# Side chains at a minibinder interface with a restriction endonuclease

The target is a restriction endonuclease from Oxalobacteraceae, possibly a single domain of it.

Target sequence: MSLKKLRQLRRQAFEKQNHLCYYCKLPMWEQDQQQFARGQGVPARLVKYGRCTAEHLVARKDGGRDLPENIVAACLWCNASRHRGRQHCAPDPTAYKTRVSQLVGQGIWHPVIASKLARALT

Starting binder sequence: RPMTRAEFLRRFRSMSVDEFVAFQREVMKPFGGILEPGEEDGDPDAITVADVREMYHWMKRLLAAAQ

Co-folded model of the target and the binder:
């Protein structure tokens, strides 16, 4: 029941966000990773980092719930990076979004931006 | 002062794979870092050194093809 609800919330956010990550604004995939790899020019080994995930704005470990107001769609790279730190709480979502946007603009965040950077050179 | 995209590309062209891993590790340090071999702890979602090395080699191939 709760896993099905969470997937529904993720799907709704994914559609609302036009298939773009809440933080980095780069494309994500839900089901067809091979099509995504071809379309974005990303190697199969790295395609997992573009996978659409349910992102808790308030992390579960911090008391966050599976509610529409707390769930956005974020790529695996951004979701994992926000929640892996040794800090007591996950970084503030707005501050994290700002920092990720800066790194994406520099061309150094994750595999999808690397593909776009290479195309800009050609 | 943040590095520009052009500055990153100039530096990247001269980086070894080990230098790129070190660079990416510093980028990710505020976000929990990049896991070493053996640190993955069965986490399929972890950002790993092996994947960062793959990014390096892939980017090198793309830049070579663009010339």
């Amino acid at each position: 029941m709760s896993l099905k609800k969470l997937r529904q919330l993720r799907r709704q956010a994914f559609e609302k966000q036009n298939h773009l990550c809440y933080y980095c604004k780069l494309p994500m995939w839900e089901q067809d990773q091979q099509q995504f790899a071809r379309g974005q020019g990303v190697p199969a080994r790295l395609v997992k980092y573009g996978r659409c995930t349910a992102e808790h704005l308030v992390a579960r470990k911090d008391g966050g719930r599976d509610l529409p107001e707390n769930i956005v769609a974020a790529c695996l790279w951004c979701n994992a990076s926000r929640h892996r730190g040794r800090q007591h709480c996950a970084p503030d979502p707005t501050a994290y979004k700002t920092r990720v946007s800066q790194l994406v603009g520099q061309g150094i965040w994750h595999p999808v931006i690397a593909s776009k950077l290479a195309r800009a050179l050609t | 002062r943040p590095m520009t995209r052009a500055e990153f590309l100039r530096r990247f062209r001269s980086m070894s794979v080990d230098e790129f891993v070190a660079f990416q590790r510093e980028v990710m340090k505020p976000f929990g870092g990049i896991l070493e071999p053996g640190e993955e702890d069965g986490d399929p979602d972890a950002i790993t050194v092996a994947d960062v090395r793959e990014m390096y080699h892939w980017m090198k191939r793309l830049l070579a093809a663009a010339q």

Nothing here is measured experimentally: all structures and binding effects are computational predictions.

## Helix 1, the central loop and their neighbours

Variant 1. The binder's Leu9 rests against target Leu117 and Leu121, and its Met28 against target Trp77 and Trp109. Do glutamine in place of Leu9 and lysine in place of Met28 make the binder stick better?

Result: No, predicted binding stays roughly where it was. Gln9 keeps only target Leu117, while Lys28 still reaches both tryptophans, probably because its long carbon chain can stand in for methionine. The starting design remains the template, the best design so far, on which each new variant is built.

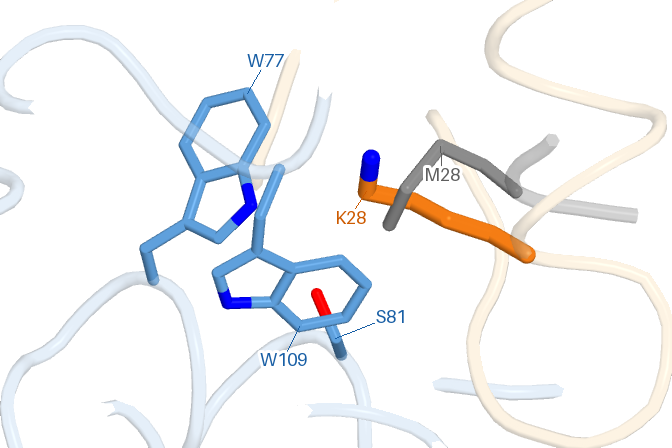
Lysine in place of Met28 near target Trp77, Ser81 and Trp109, with the old side chain gray, the new one orange and target residues blue. Here and below, any dashes link polar atoms that lie close in one sampled model; the description keeps to bonds found in a majority of the models.

Variant 2. Binder Arg5 lies against target Gln106 and Leu117, while Pro44 grazes target Lys48. Is there any binding penalty from glutamine in place of both Arg5 and Pro44?

Result: None is predicted, and no bonus either, so the template stays. Gln5 keeps the same partners and Gln44 has no lasting contact, suggesting that neither the arginine's charge nor the proline's rigidity is essential.

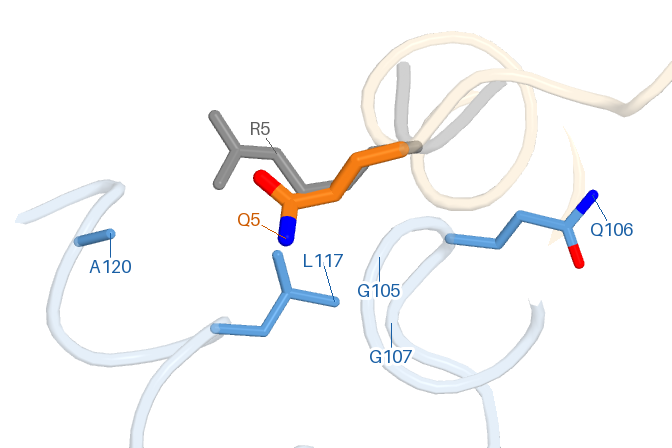
Glutamine in place of Arg5, with target Gln106 and Leu117.

Variant 3. Gly32, in the binder's central loop, brushes target Arg84 and Gly85, and Met59, in helix 3, contacts target Ala114. Do alanine in place of Gly32 and arginine in place of Met59 tend to improve or spoil binding?

Result: They improve predicted binding, and both enter the template. Ala32 nestles against target Ser81 and Arg84, with a backbone-to-backbone hydrogen bond to that serine. Arg59 donates a hydrogen bond to the backbone of target Gly107. Either a steadier loop or this new polar anchor could explain the gain.

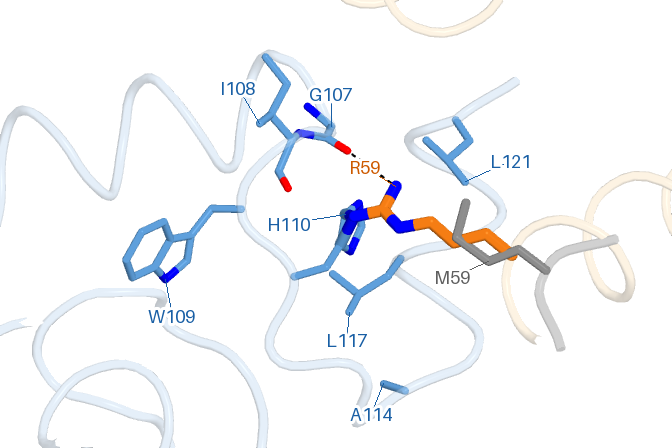
Arginine in place of Met59, with target Gly107, Ile108, Trp109 and Ala114.

Variant 4. Binder Leu9 now touches target Leu121, and Ile47 sits against target Trp77, Ala80 and Ser81. Do aspartate in place of Leu9 and valine in place of Ile47 reduce affinity?

Result: Yes, they reduce predicted affinity, and neither is kept. Asp9 loses hold of the target, and Val47 contacts target Tyr49 and Trp77 but no longer Ala80 or Ser81. A charge facing a leucine and a shorter side chain in the loop may both weaken hydrophobic packing.

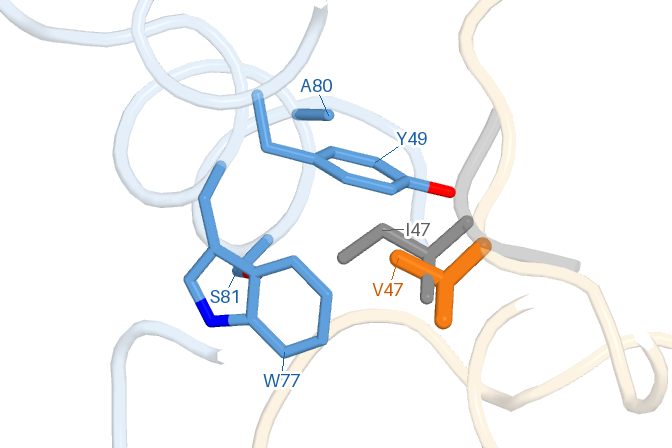
Valine in place of Ile47, with target Tyr49, Trp77, Ala80 and Ser81.

Variant 5. The backbone of binder Pro30 hydrogen-bonds to target Gln87, while Asp45 forms salt bridges with target Arg51 and Arg84 and touches target Leu76. Do serine in place of Pro30 and glutamate in place of Asp45 tighten binding?

Result: No, modelled binding is about the same, and the template is unchanged. Glu45 retains target Arg51 and Leu76 but loses Arg84, and Ser30 only skims target Arg99. New packing elsewhere, including binder Phe31 against target Leu103, may offset the lost polar contacts.

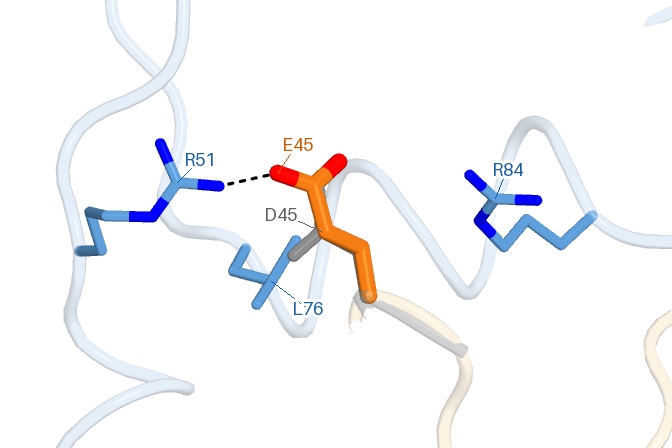
Glutamate in place of Asp45, with target Arg51, Leu76 and Arg84.

## Helix 3 and the start of helix 1

Variant 6. Binder Arg59 bonds to the backbone of target Gly107, and Leu62 just reaches target Ala118. Is there a penalty for leucine in place of Arg59 and valine in place of Leu62?

Result: Yes, a penalty is predicted, and the pair is dropped. Both new residues contact target Ala114, and Val62 also meets target Ala118. Leucine's side chain cannot donate a hydrogen bond, and the added packing probably fails to repay that loss.

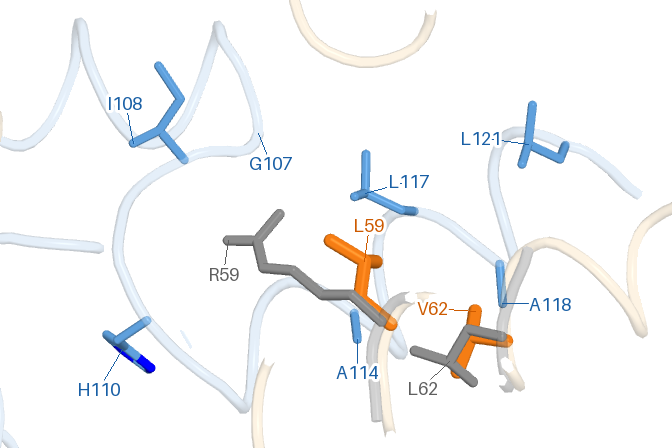
Leucine in place of Arg59 and valine in place of Leu62, with target Gly107, Ala114 and Ala118.

Variant 7. Binder Arg5 hydrogen-bonds to the backbone of target Gly105 and leans on target Gln106, while Ala66 grazes target Thr122. Do tryptophan in place of Arg5 and threonine in place of Ala66 improve or spoil binding?

Result: They spoil it in the prediction, so the template stands. Trp5 spreads over target Gln106, Gly107, Lys116, Leu117 and Ala120, and Thr66 meets target Leu121. Although the hydrogen bond disappears, contact broadens, leaving no clear explanation for the decline.

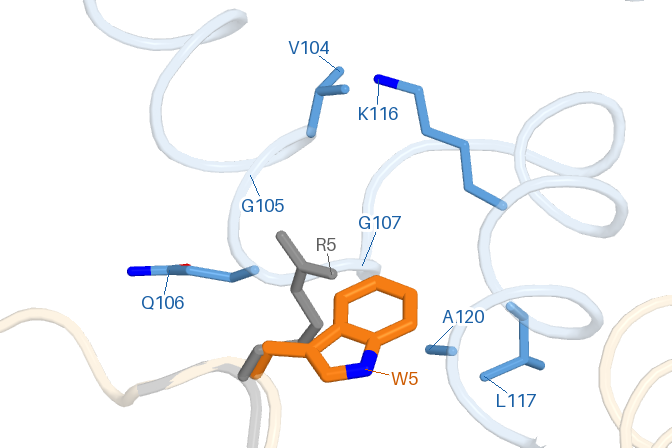
Tryptophan in place of Arg5, with target Gln106, Gly107, Lys116, Leu117 and Ala120.

Variant 8. Binder Leu62 lightly touches target Ala118, and Leu63 rests on target Leu121. Do arginine in place of Leu62 and asparagine in place of Leu63 lower affinity?

Result: Yes, computed affinity falls, and both mutations are discarded. Arg62 makes only glancing contact with target Ser115, Ala118 and Arg119, as does Asn63 with target Ala118 and Leu121. Polar groups probably suit the alanine and leucine poorly, and the two arginines may repel each other.

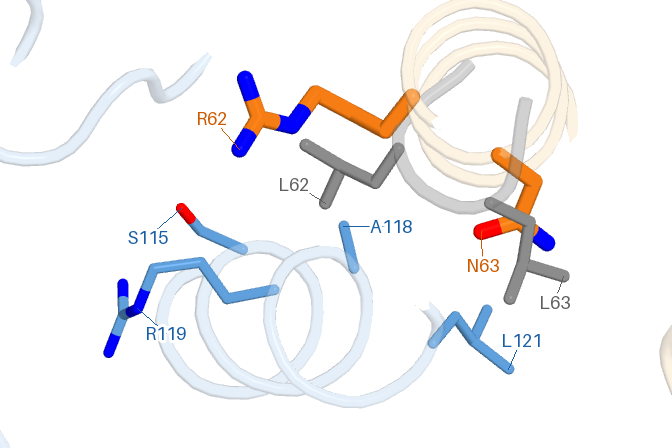
Arginine in place of Leu62 and asparagine in place of Leu63, with target Ser115, Ala118, Arg119 and Leu121.

Variant 9. Binder Arg5 engages target Gly105 and Gln106, and Met55 lies against target Trp77. Do alanine in place of Arg5 and glutamine in place of Met55 make the binder stick better?

Result: Yes, predicted binding improves, and this becomes the template. Ala5 keeps target Gln106, and Gln55 contacts target Pro111. Binder Asp45 gains packing against target Arg84, and binder Arg59 against target Ala114. The benefit may come from neighbours settling into place, but neither mutation can be credited alone.

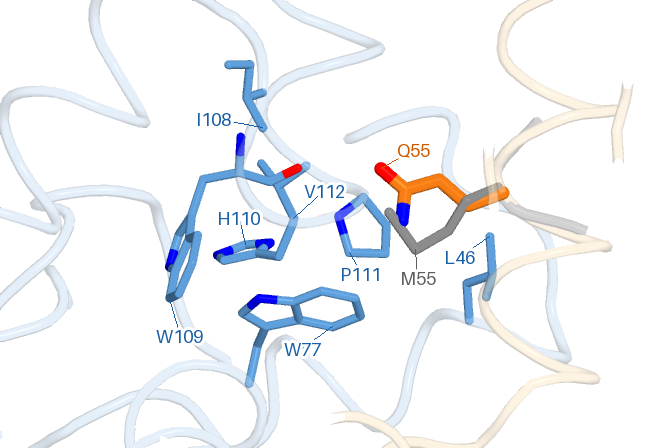
Glutamine in place of Met55, with target Trp77, His110 and Pro111.

Variant 10. Binder Arg59 now hydrogen-bonds to the backbone of target Gly107, Ile108 and Trp109 and touches target Ala114. Binder Leu62 covers target Ala114 and Ala118. Is there any cost to leucine in place of Arg59 and glutamate in place of Leu62?

Result: Yes, there is a predicted cost, and the template stays. Glu62 forms a salt bridge with target Arg119, while Leu59 retains only target Ala114. The new charge pair seems insufficient to replace the backbone bonds and the packing of Leu62.

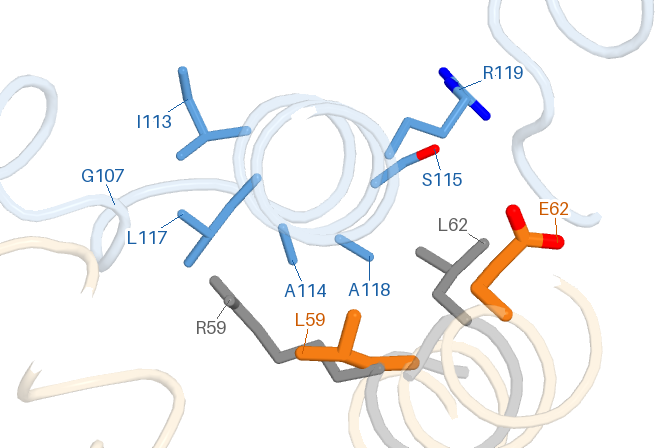
Leucine in place of Arg59 and glutamate in place of Leu62, with target Gly107, Ala114, Ala118 and Arg119.

## The phenylalanine contacts

Variant 11. Binder Phe31 sits among target Ser81, Tyr96, Arg99, Leu103 and Trp109, and Ile47 contacts target Tyr49, Trp77 and Ala80. Do methionine in place of Phe31 and valine in place of Ile47 tend to help or harm binding?

Result: They are predicted to harm it and are not kept. Met31 loses target Ser81 and Leu103, and Val47 holds only target Trp77. Both replacements are hydrophobic, so size and shape probably matter at one or both sites.

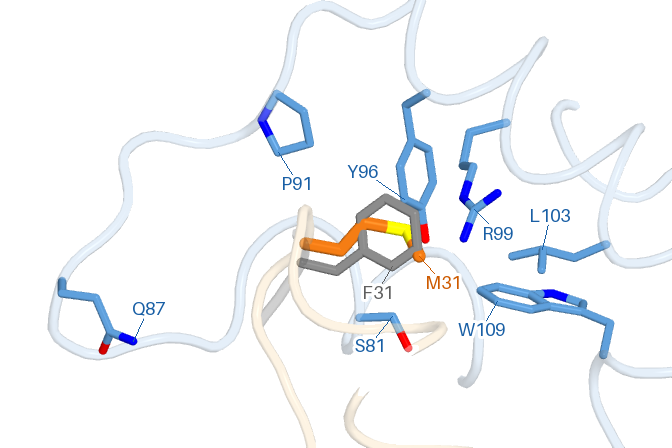
Methionine in place of Phe31, with target Ser81, Tyr96, Arg99, Leu103 and Trp109.

Variant 12. Binder Phe8 lies over target Gly107 and Ile108, and Thr48 brushes target Tyr49. Do leucine in place of Phe8 and aspartate in place of Thr48 reduce affinity?

Result: Yes, predicted affinity drops sharply, and the template is retained. Leu8 contacts target Gln106 and Ile108, and the backbone of Asp48 bonds to target Tyr49. Target Arg84 trades its salt bridge with binder Asp43 for bridges with binder Glu39 and Asp41. The missing ring, a rearranged loop or both could be responsible.

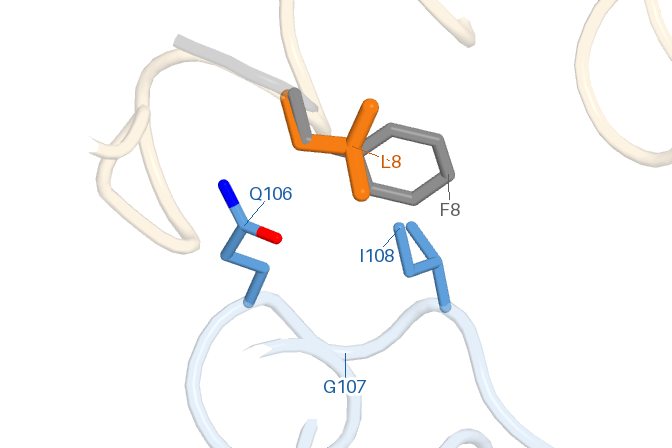
Leucine in place of Phe8, with target Gln106, Gly107 and Ile108.

Variant 13. Binder Phe31 occupies the site lined by target Tyr96, Leu103 and Trp109, and Leu62 covers target Ala114 and Ala118. Do glutamine in place of Phe31 and tyrosine in place of Leu62 strengthen binding?

Result: No, modelled binding worsens, and neither carries forward. Gln31 leaves that site to touch target Arg82 and bond to the backbone of target Cys89, while binder Ala32 loses target Ser81 and Arg84. Tyr62 shifts to target Ser115 and Arg119. Vacating a largely hydrophobic pocket is a likely contributor.

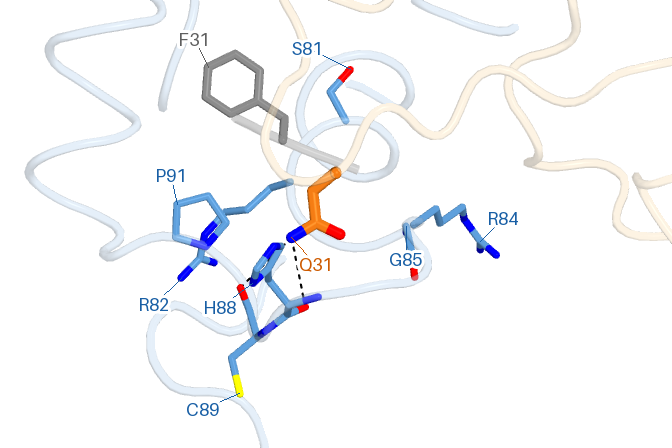
Glutamine in place of Phe31, with target Ser81, Arg82, Arg84 and Cys89.

## The helices around target Gly107 to Pro111

Variant 14. Binder Ala5 touches target Gln106, while Arg59 bonds to the target backbone from Gly107 to Trp109 and meets target Ala114. Is there a penalty for arginine in place of Ala5 and methionine in place of Arg59?

Result: Yes, a large one is predicted, so the template stands. Arg5 regains its bond to target Gly105 and contacts target Gln106 and Leu117, but Met59 keeps only target Ala114. An arginine at position 5 apparently cannot make up for losing the one at 59.

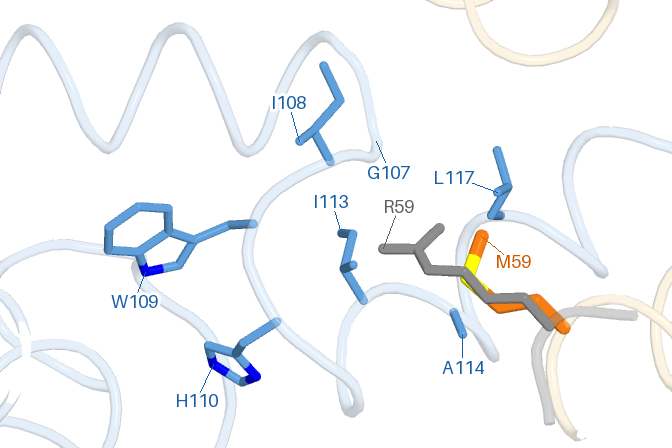
Methionine in place of Arg59, with target Gly107, Ile108, Trp109 and Ala114.

Variant 15. Binder Gln55 rests on target Pro111, and Arg59 holds the same backbone stretch and target Ala114. Does methionine in place of both Gln55 and Arg59 improve or spoil binding?

Result: It spoils predicted binding severely, and the variant is set aside. Met55 contacts target His110 and Pro111, and Met59 only target Ala114. Binder Gln24 also switches its bond from the backbone of target Ile108 to that of Trp109. Every variant that removes Arg59 fares worse, which points to its hydrogen bonds, although it is never changed alone.

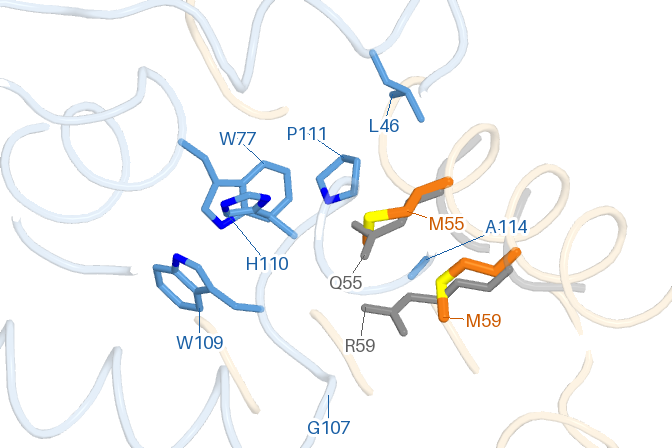
Methionine in place of Gln55 and Arg59, with target Gly107, Trp109, His110, Pro111 and Ala114.

Variant 16. Binder Val27 contacts target Leu103 and Ile108, and Ala50 grazes target Arg45. Do isoleucine in place of Val27 and leucine in place of Ala50 lower affinity?

Result: Yes, expected affinity falls, and neither is adopted. Both larger residues keep the same partners, while binder Asp45 loses its packing against target Arg84. The contacts offer no clear cause.

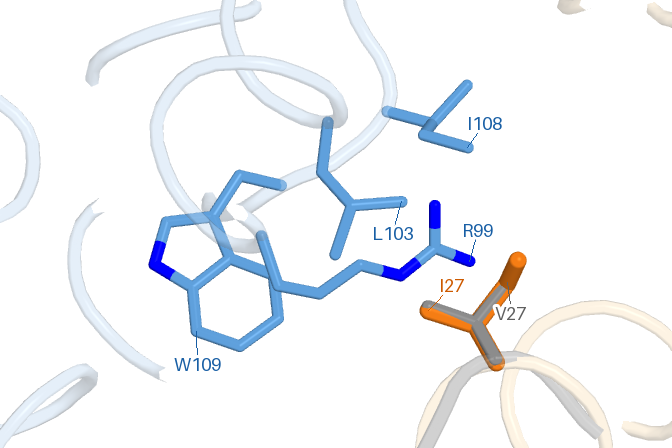
Isoleucine in place of Val27, with target Arg99, Leu103, Ile108 and Trp109.

## The whole interface

The best design is variant 9, predicted to bind far better than the start, with an interface modelled confidently. It carries alanine in place of Arg5 and Gly32, glutamine in place of Met55 and arginine in place of Met59.

Final binder sequence: RPMTAAEFLRRFRSMSVDEFVAFQREVMKPFAGILEPGEEDGDPDAITVADVREQYHWRKRLLAAAQ

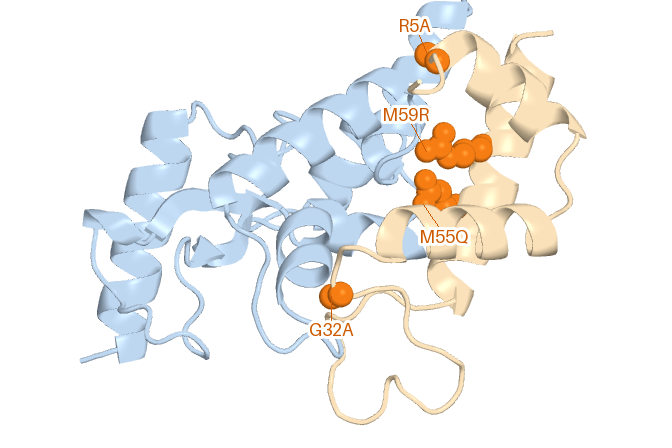
The final complex, with the target pale blue, the binder pale orange and side chains that differ from the start as orange spheres.

Because the mutations come in pairs, preferences at single positions are inferences. In binder helix 3, the predictions favor arginine at 59, donating hydrogen bonds to the target backbone from Gly107 to Trp109, and leucine at 62 over target Ala114 and Ala118. Glutamine at 55 is favored together with alanine at 5. Binder Trp58, against target Gly41 to Pro43 and Pro111, and binder Asp51, paired with target Arg45 and Lys48, also carry the modelled interface but are untested.

Elsewhere in the binder, the predictions favor aromatic rings at 8, over target Ile108, and at 31, among target Tyr96, Leu103 and Trp109. They also favor alanine at 32 beside target Ser81 and isoleucine at 47 against target Trp77. Either aspartate or glutamate at 45 appears able to serve target Arg51.

The predictions argue against trading binder Arg59 for a hydrophobic residue, shrinking Phe8, Phe31 or Ile47, putting polar groups at 62 and 63, and introducing aspartate at 9 or 48. Added bulk at 5, 27, 50 or 66 also accompanies weaker predicted binding, even where it touches more of the target.